# Substitutions in a minibinder against a DUF1254 protein

The target is a DUF1254 domain-containing protein from Desulforapulum autotrophicum.

Target sequence: MPSSIAIFFNAVKIDAFGKLCHHKKPTTIEKQNVVRMNRDTLYSNGVFDFDAAPLTINMPDPGQRFMSLQVIFQDHYTVDVVYAPGLQAYTREKVGTRYAYHIFRTLADPQNLDDLKAANTLQDAIKVE

Starting minibinder: NNLSYLEKMDIVESIFLSIAIKDHGHLTDKHVIEFRAEVIRRIPNVSDSEVETYVALFKILRVMVKHFQ

Modelled complex:
């Protein structure tokens, strides 16, 4: 949860309204005091202003890999979750609020450089229009 | 204005974290009011439009913290 807040503020601080910020490096793993996991979540995120423009998201086909989009609206009762692949369209009229926060999660094995590169390629393939 | 965008966002982040820590991330409409007041107090010459944007960001963060706990 603290890293999710930091990732949010990182995006808004680079003045990245209307675009995605890709976080391509796995979170630093603390010393292995627990069973090692072959999974880590790589984030891509951005805040979109629907008074400025509508938004179309096209997630690539991830094959067997997990990739999701979570959309958090200004109203505190609405969270939308969509899984890759696919196209999602958002407009001010449809959404009902000016801003939304889009969080993508792409699964990767942090101990496998080839897997990490494949995950990063999928992150780069997310199209935002 | 004499503050840069980054300086303003550092203040916004600081205010959010201060409020969230006090109530262990349980954020209500009372906290929205508190956040708005702190933004106005700490960011000189902040416009109504800027305040509205920062409050919208707070509301998004409120949902995010609740959902991810």
């Amino acid at each position: 949860m603290p890293s999710s807040i930091a990732i949010f503020f990182n995006a808004v601080k680079i003045d990245a309204f209307g675009k995605l910020c890709h976080h391509k490096k796995p979170t630093t793993i603390e010393k292995q005091n627990v069973v090692r996991m072959n999974r880590d979540t790589l984030y891509s995120n951005g805040v979109f202003d629907f008074d400025a423009a509508p938004l179309t998201i096209n997630m690539p086909d991830p094959g067997q890999r997990f990739m999701s989009l979570q959309v958090i609206f200004q109203d505190h009762y609405t969270v939308d979750v969509v899984y890759a692949p696919g196209l999602q369209a958002y407009t001010r009229e449809k959404v009902g609020t000016r801003y939304a926060y889009h969080i993508f999660r792409t699964l990767a094995d942090p101990q496998n450089l080839d897997d990490l590169k494949a995950a990063n390629t999928l992150q780069d393939a997310i199209k935002v229009e | 204005n004499n503050l840069s965008y980054l300086e303003k966002m550092d203040i916004v982040e600081s205010i959010f974290l201060s409020i969230a820590i006090k109530d262990h991330g349980h954020l209500t409409d009372k906290h929205v009011i508190e956040f708005r007041a702190e933004v106005i107090r700490r960011i000189p010459n902040v416009s109504d439009s800027e305040v509205e944007t920062y409050v919208a960001l707070f509301k998004i963060l409120r949902v995010m913290v609740k959902h991810f706990q």

Nothing here has been measured: every structure and every effect on binding is a computed prediction.

## Round 1: E13L/H67S

Is E13L/H67S expected to enhance or reduce affinity?

Result: It is expected to reduce it sharply. In the starting binder, Glu13 on helix 1 lies against target Phe9 and forms a salt bridge with target Lys13, while His67 on helix 3 touches target Val79. Leucine cannot make that bridge, and serine has less reach than histidine. The variant cannot be placed reliably on the target, and either substitution could be responsible.

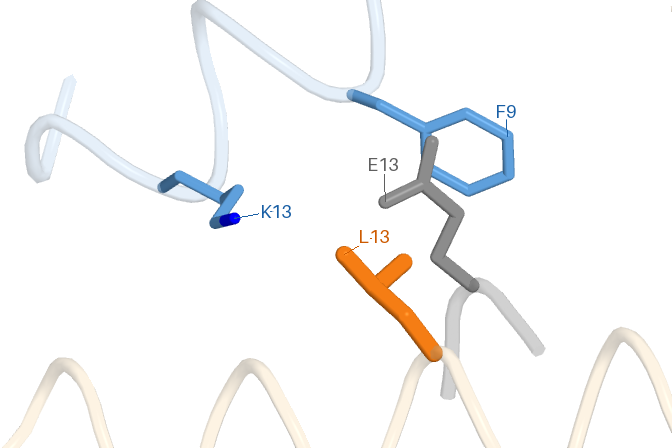
E13L beside target Phe9 and Lys13, with the old side chain gray, the new one orange and target residues blue. Only one of the repeated predictions is pictured each time, with dashes for its possible hydrogen bonds; only those that persist from model to model count as bonds in the text.

## Round 2: E13T/F68K

What happens to binding with E13T/F68K?

Result: Predicted binding drops steeply, and no dependable bound arrangement emerges. Threonine removes the charge of binder Glu13, while lysine puts a charge where binder Phe68, on helix 3, meets target Met1 and Gln70. Either could be costly.

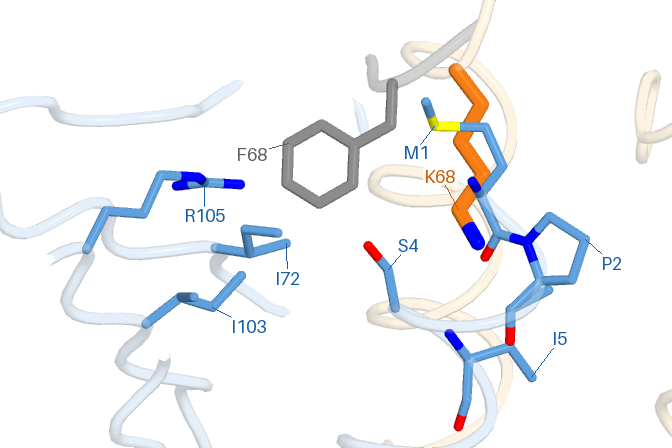
F68K overlaid on the earlier design's pose, near target Met1, Pro2, Ser4 and Ile5.

## Round 3: E13D

Does E13D retain, exceed or fall short of the running best's binding?

Result: It is predicted to fall far short, so the starting design stays. Aspartate keeps the negative charge but is one carbon shorter, and the binder's placement again becomes uncertain. This suggests that binder Glu13 needs its length to reach target Lys13 while lying against target Phe9.

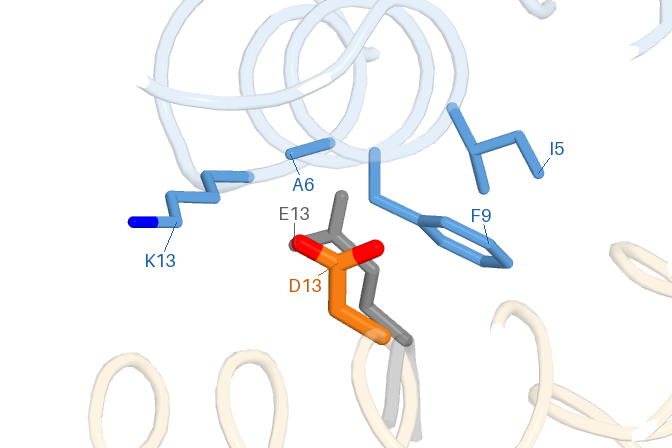
E13D with target Ile5, Ala6, Phe9 and Lys13.

## Round 4: T53L/V63T

Does T53L/V63T gain or lose affinity?

Result: It gains predicted affinity and becomes the running best. On binder helix 3, Leu53 gives up threonine's hydrogen bond to target Tyr99, but still touches that ring and adds target Phe17. Binder Thr63 keeps valine's contact with target Ile72, trades target Asp75 and His76 for Tyr77, and hydrogen-bonds to the backbone of target Phe73. Both the added nonpolar contact and the new hydrogen bond may help, though their effects cannot be separated.

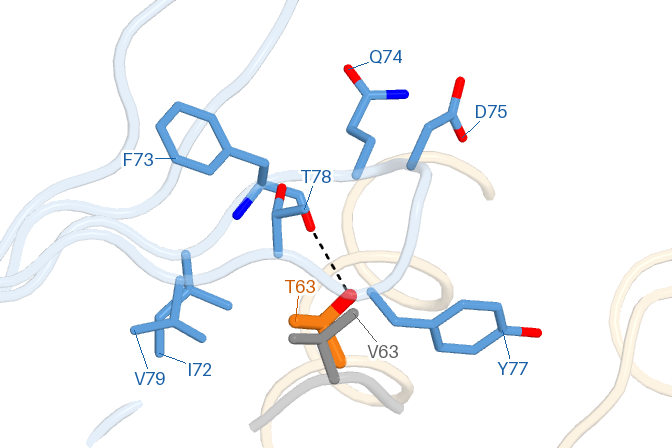
V63T among target Ile72, Phe73, Asp75 and Tyr77.

## Round 5: M9F/L57N/H67Q

Should we expect M9F/L57N/H67Q to raise or lower affinity?

Result: Expect much lower affinity, with no trustworthy model of the complex. In the running best, binder Met9 touches target Phe9, Val12 and Lys13, and binder Leu57 meets target Phe8 and Val47. Binder His67 touches target Val79 and hydrogen-bonds to the backbone of target Tyr77. Polar asparagine seems poorly suited to leucine's greasy site, but the bulkier phenylalanine or the loss of histidine could also matter.

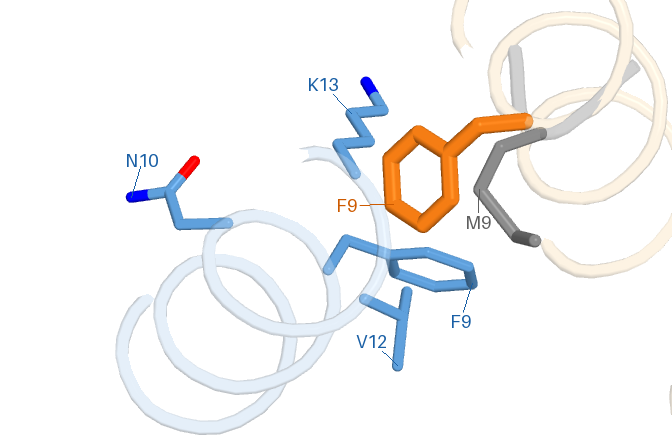
M9F overlaid on the earlier design's pose, beside target Phe9, Val12 and Lys13.

## Round 6: K66Y

If we introduce K66Y, what happens to binding?

Result: Predicted binding increases, and K66Y is carried forward. At this position on binder helix 3, both lysine and tyrosine rest against target Tyr77. The partner is unchanged, so the gain may come from a broad aromatic ring fitting it better than a flexible, charged chain.

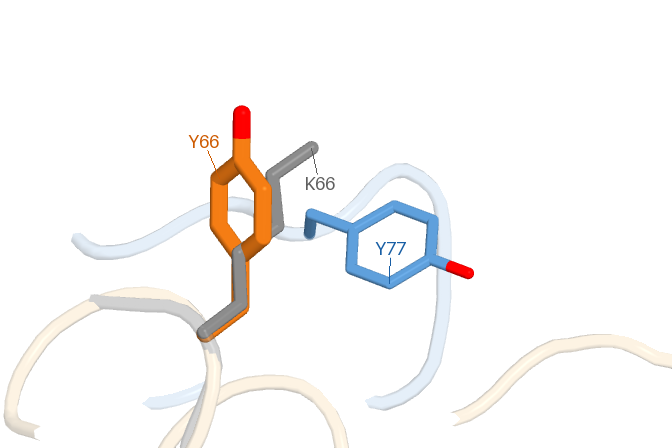
K66Y next to target Tyr77.

## Round 7: F16T

Does F16T match, beat or trail the running best?

Result: It trails far behind in predicted binding. Binder Phe16, on helix 1, spans target Ile5 and Phe9, whereas threonine reaches only Phe9. Elsewhere, some contacts shift from target Tyr77 to His76, and binder Lys59 loses a salt bridge to target Asp75. A small polar side chain probably leaves too much of the hydrophobic target helix uncovered.

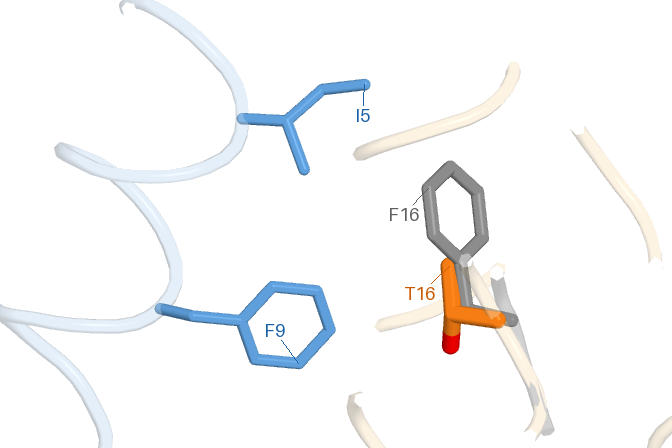
F16T with target Ile5 and Phe9.

## Round 8: M9I/F16I/L53A

Is affinity gained or lost with M9I/F16I/L53A?

Result: Much of the predicted affinity is lost. Binder Ile9 keeps methionine's partners, but binder Ile16 loses target Ile5, and binder Ala53 loses target Phe17 and only grazes Tyr99. New contacts elsewhere, including binder Leu17 with target Ile5, do not compensate. Smaller side chains at positions 16 and 53 are a plausible cause.

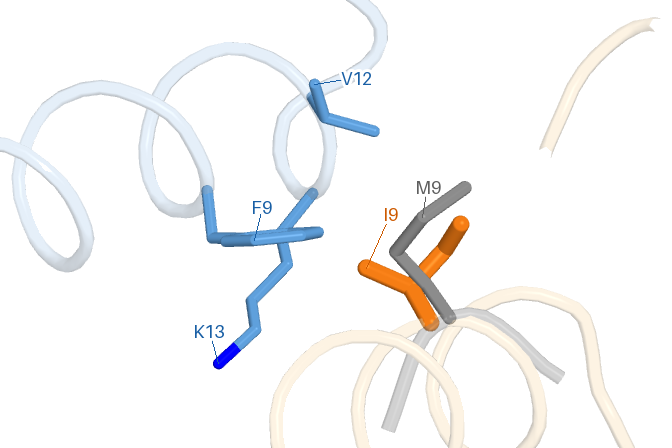
M9I with target Phe9, Val12 and Lys13.

## Round 9: D23R/H31S/A37K

Is D23R/H31S/A37K expected to strengthen or weaken binding?

Result: It is expected to strengthen it, and all three substitutions join the running best. Binder position 23 on helix 1 and positions 31 and 37 on helix 2 make no lasting contact with the target, before or after. Binder Leu27, Arg62 and Thr63 pick up contacts with target His76, but a similar shift accompanies the loss in round 7, so the contacts do not explain this gain.

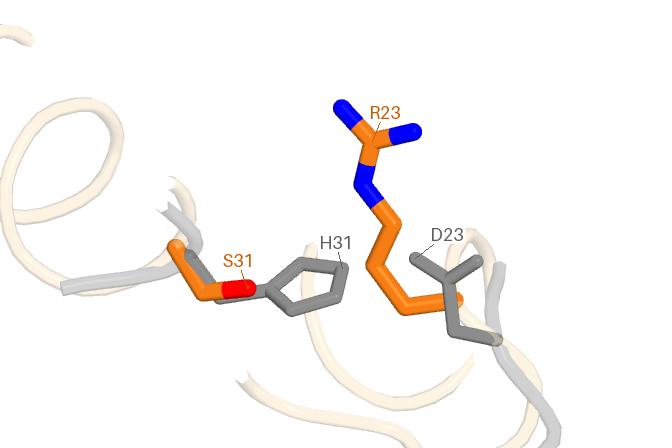
D23R and H31S, with no target residue close enough to draw.

## Round 10: L27R/K59G/R62Y

How does binding respond to L27R/K59G/R62Y?

Result: Predicted binding decreases greatly. The binder loop at position 27 loses its backbone hydrogen bond to target His76, and Tyr62 on binder helix 3 drops arginine's contact with that histidine. Binder Gly59 only brushes target Gln74, where lysine rests in the running best, and glycine may also loosen the helix. Binder Thr63 and Tyr66 lose contacts too, suggesting a wider retreat from this target loop.

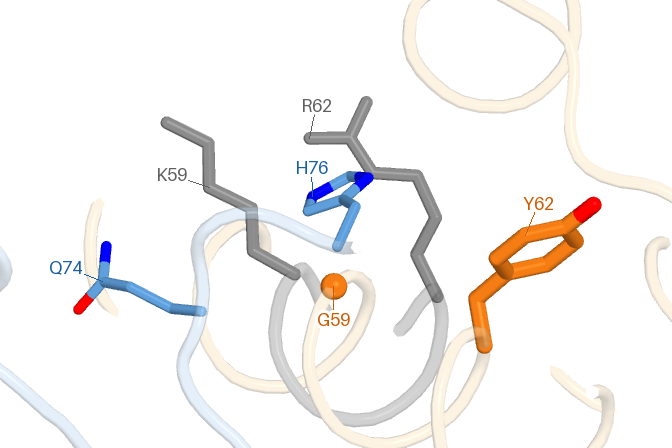
K59G and R62Y near target Gln74 and His76.

## Round 11: Y5F

Does Y5F retain, exceed or fall short of the running best's binding?

Result: It roughly retains predicted binding and is not adopted. Binder Tyr5, on helix 1, touches target Val12 and Lys13 and hydrogen-bonds to the Val12 backbone. Phenylalanine lacks the hydroxyl and leans against target Phe17 instead, apparently an even trade.

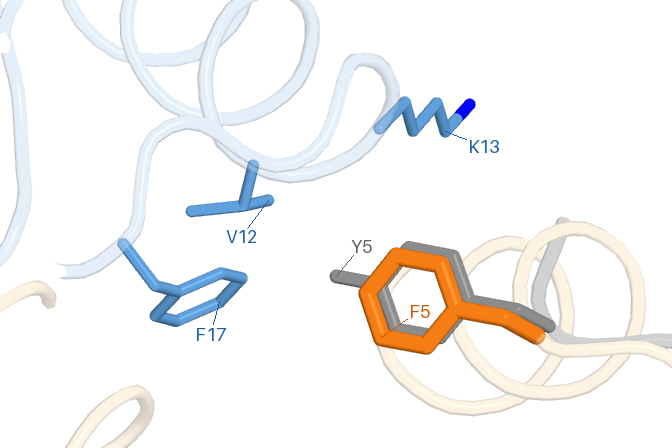
Y5F with target Val12, Lys13 and Phe17.

## Round 12: F68M

Does F68M gain or lose affinity?

Result: Neither; predicted affinity is about the same, and Phe68 stays. This binder ring covers target Pro2, Ser4 and Ile5, while methionine touches only Ile5. A nonpolar contact there may be enough at the tip of helix 3.

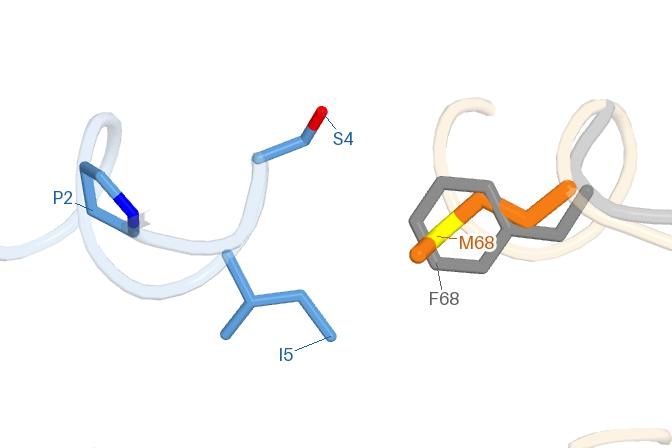
F68M beside target Pro2, Ser4 and Ile5.

## Round 13: I60L

Is I60L expected to enhance or reduce affinity?

Result: It is expected to do neither, so Ile60 stays. From binder helix 3, both side chains contact target Phe8, Gln74, Tyr99, Ala100 and Tyr101. Leucine exchanges target Ile72 for Val47 and Phe73, suggesting that the pocket accepts a different shape of the same size.

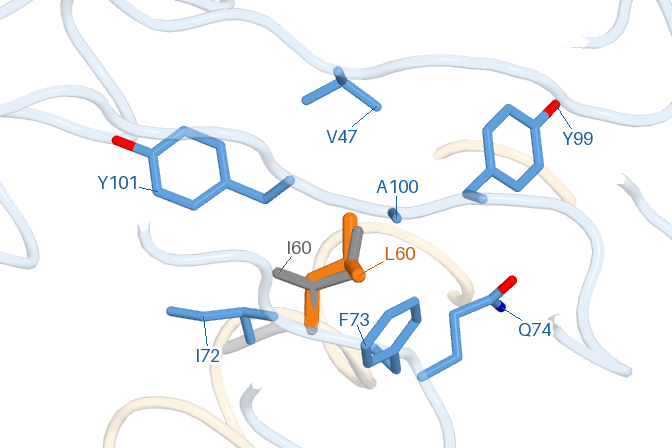
I60L among target Val47, Ile72, Phe73, Tyr99 and Tyr101.

## Round 14: E13M/K59V/Y66Q

What happens to binding with E13M/K59V/Y66Q?

Result: Predicted binding falls heavily, leaving the binder's position unresolved. Methionine cannot form the salt bridge to target Lys13, valine shortens the side chain facing target Gln74, and glutamine removes the ring lying against target His76 and Tyr77. Any of these could contribute.

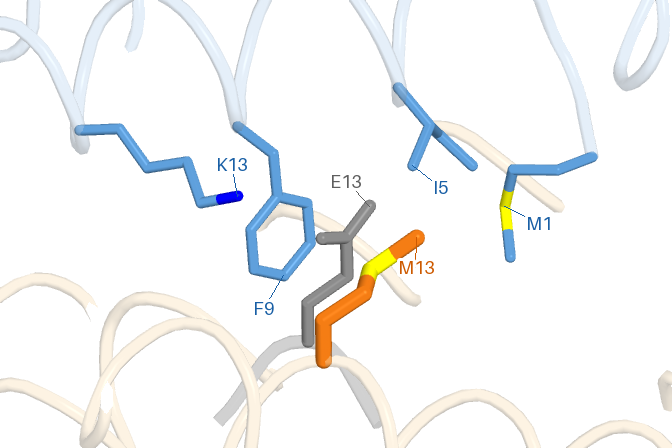
E13M with target Met1, Ile5, Phe9 and Lys13.

## Round 15: E13Y/I60V/F68L

Does E13Y/I60V/F68L equal, surpass or lag the running best?

Result: Its predicted binding lags far behind. Binder Tyr13 touches target Phe9 but makes no salt bridge. Binder Val60 keeps only target Phe8 and Gln74, and binder Leu68 swaps its predecessor's contacts for a backbone hydrogen bond to target Arg36. The missing bridge and an underfilled pocket are likely contributors.

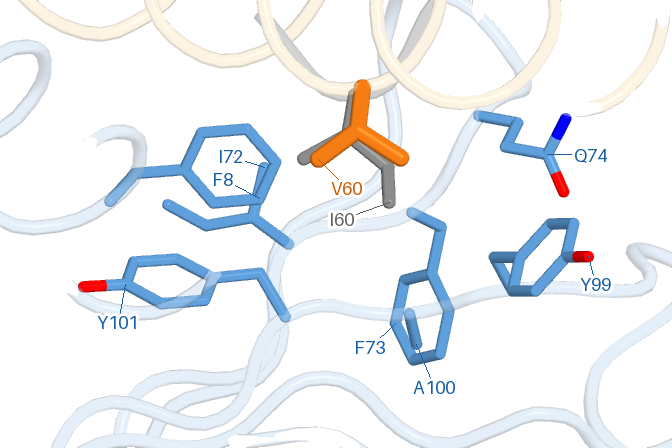
I60V among target Phe8, Ile72, Gln74, Tyr99 and Tyr101.

## Round 16: E13Y/L57M

Is affinity gained or lost with E13Y/L57M?

Result: Predicted affinity is lost, though less severely than in round 15. Binder Tyr13 touches target Ile5 and Phe9, again without the salt bridge. Binder Met57 keeps target Phe8 and adds Phe9, but loses Val12, Phe17 and Val47. Either change could account for the decline.

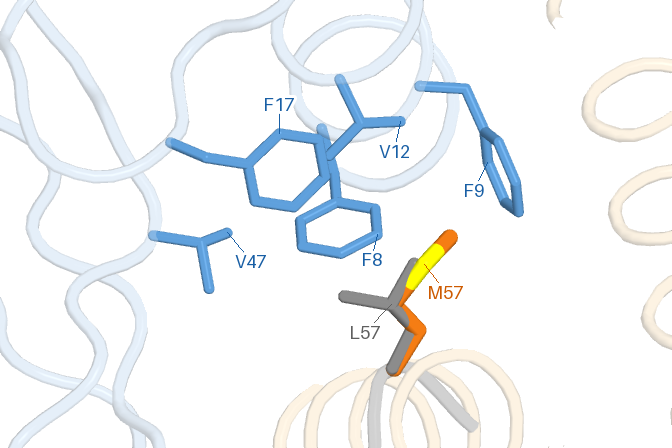
L57M with target Phe8, Phe9, Val12, Phe17 and Val47.

## The final design

The overall best is the round 9 design, D23R/H31S/A37K/T53L/V63T/K66Y. It is predicted to bind far better than the start, and its interface is modelled with confidence.

Final sequence: NNLSYLEKMDIVESIFLSIAIKRHGHLTDKSVIEFRKEVIRRIPNVSDSEVELYVALFKILRTMVYHFQ

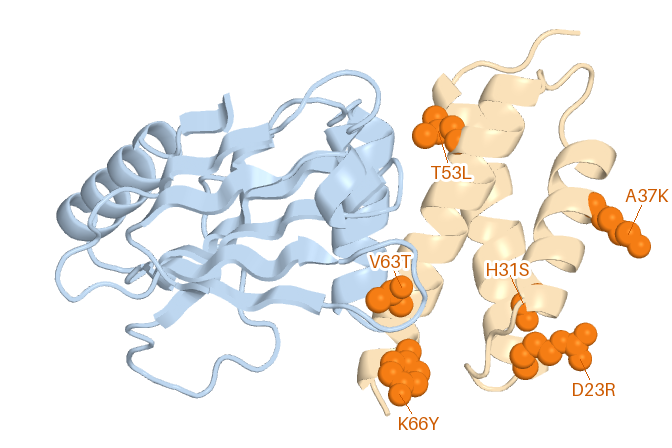
The final complex, with the target pale blue, the binder pale orange and side chains that differ from the start as orange spheres.

## What this target wants from a binder

On binder helix 1, the predictions favor glutamate at position 13, which joins binder Asp10 in pairing with target Lys13. Every variant replacing it fares worse, although only aspartate is tested alone. They also favor a large hydrophobic residue at 16, such as phenylalanine, spanning target Ile5 and Phe9.

On binder helix 3, Leu57, Ile60, Leu61 and Met64 form a nonpolar core around target Phe8. Flanking it, the predictions favor binder Leu53 and Thr63 as a pair, the first against target Phe17 and Tyr99 and the second hydrogen-bonded to the target loop's backbone, along with binder Tyr66 against target Tyr77. Binder Arg23, Ser31 and Lys37 help as a group for unclear reasons, and Y5F, I60L and F68M are each tolerated.

The predictions argue against shrinking the main hydrophobic side chains, making them polar, or stripping contacts from the target loop between Gln74 and Tyr77, though much of that evidence comes from combined substitutions.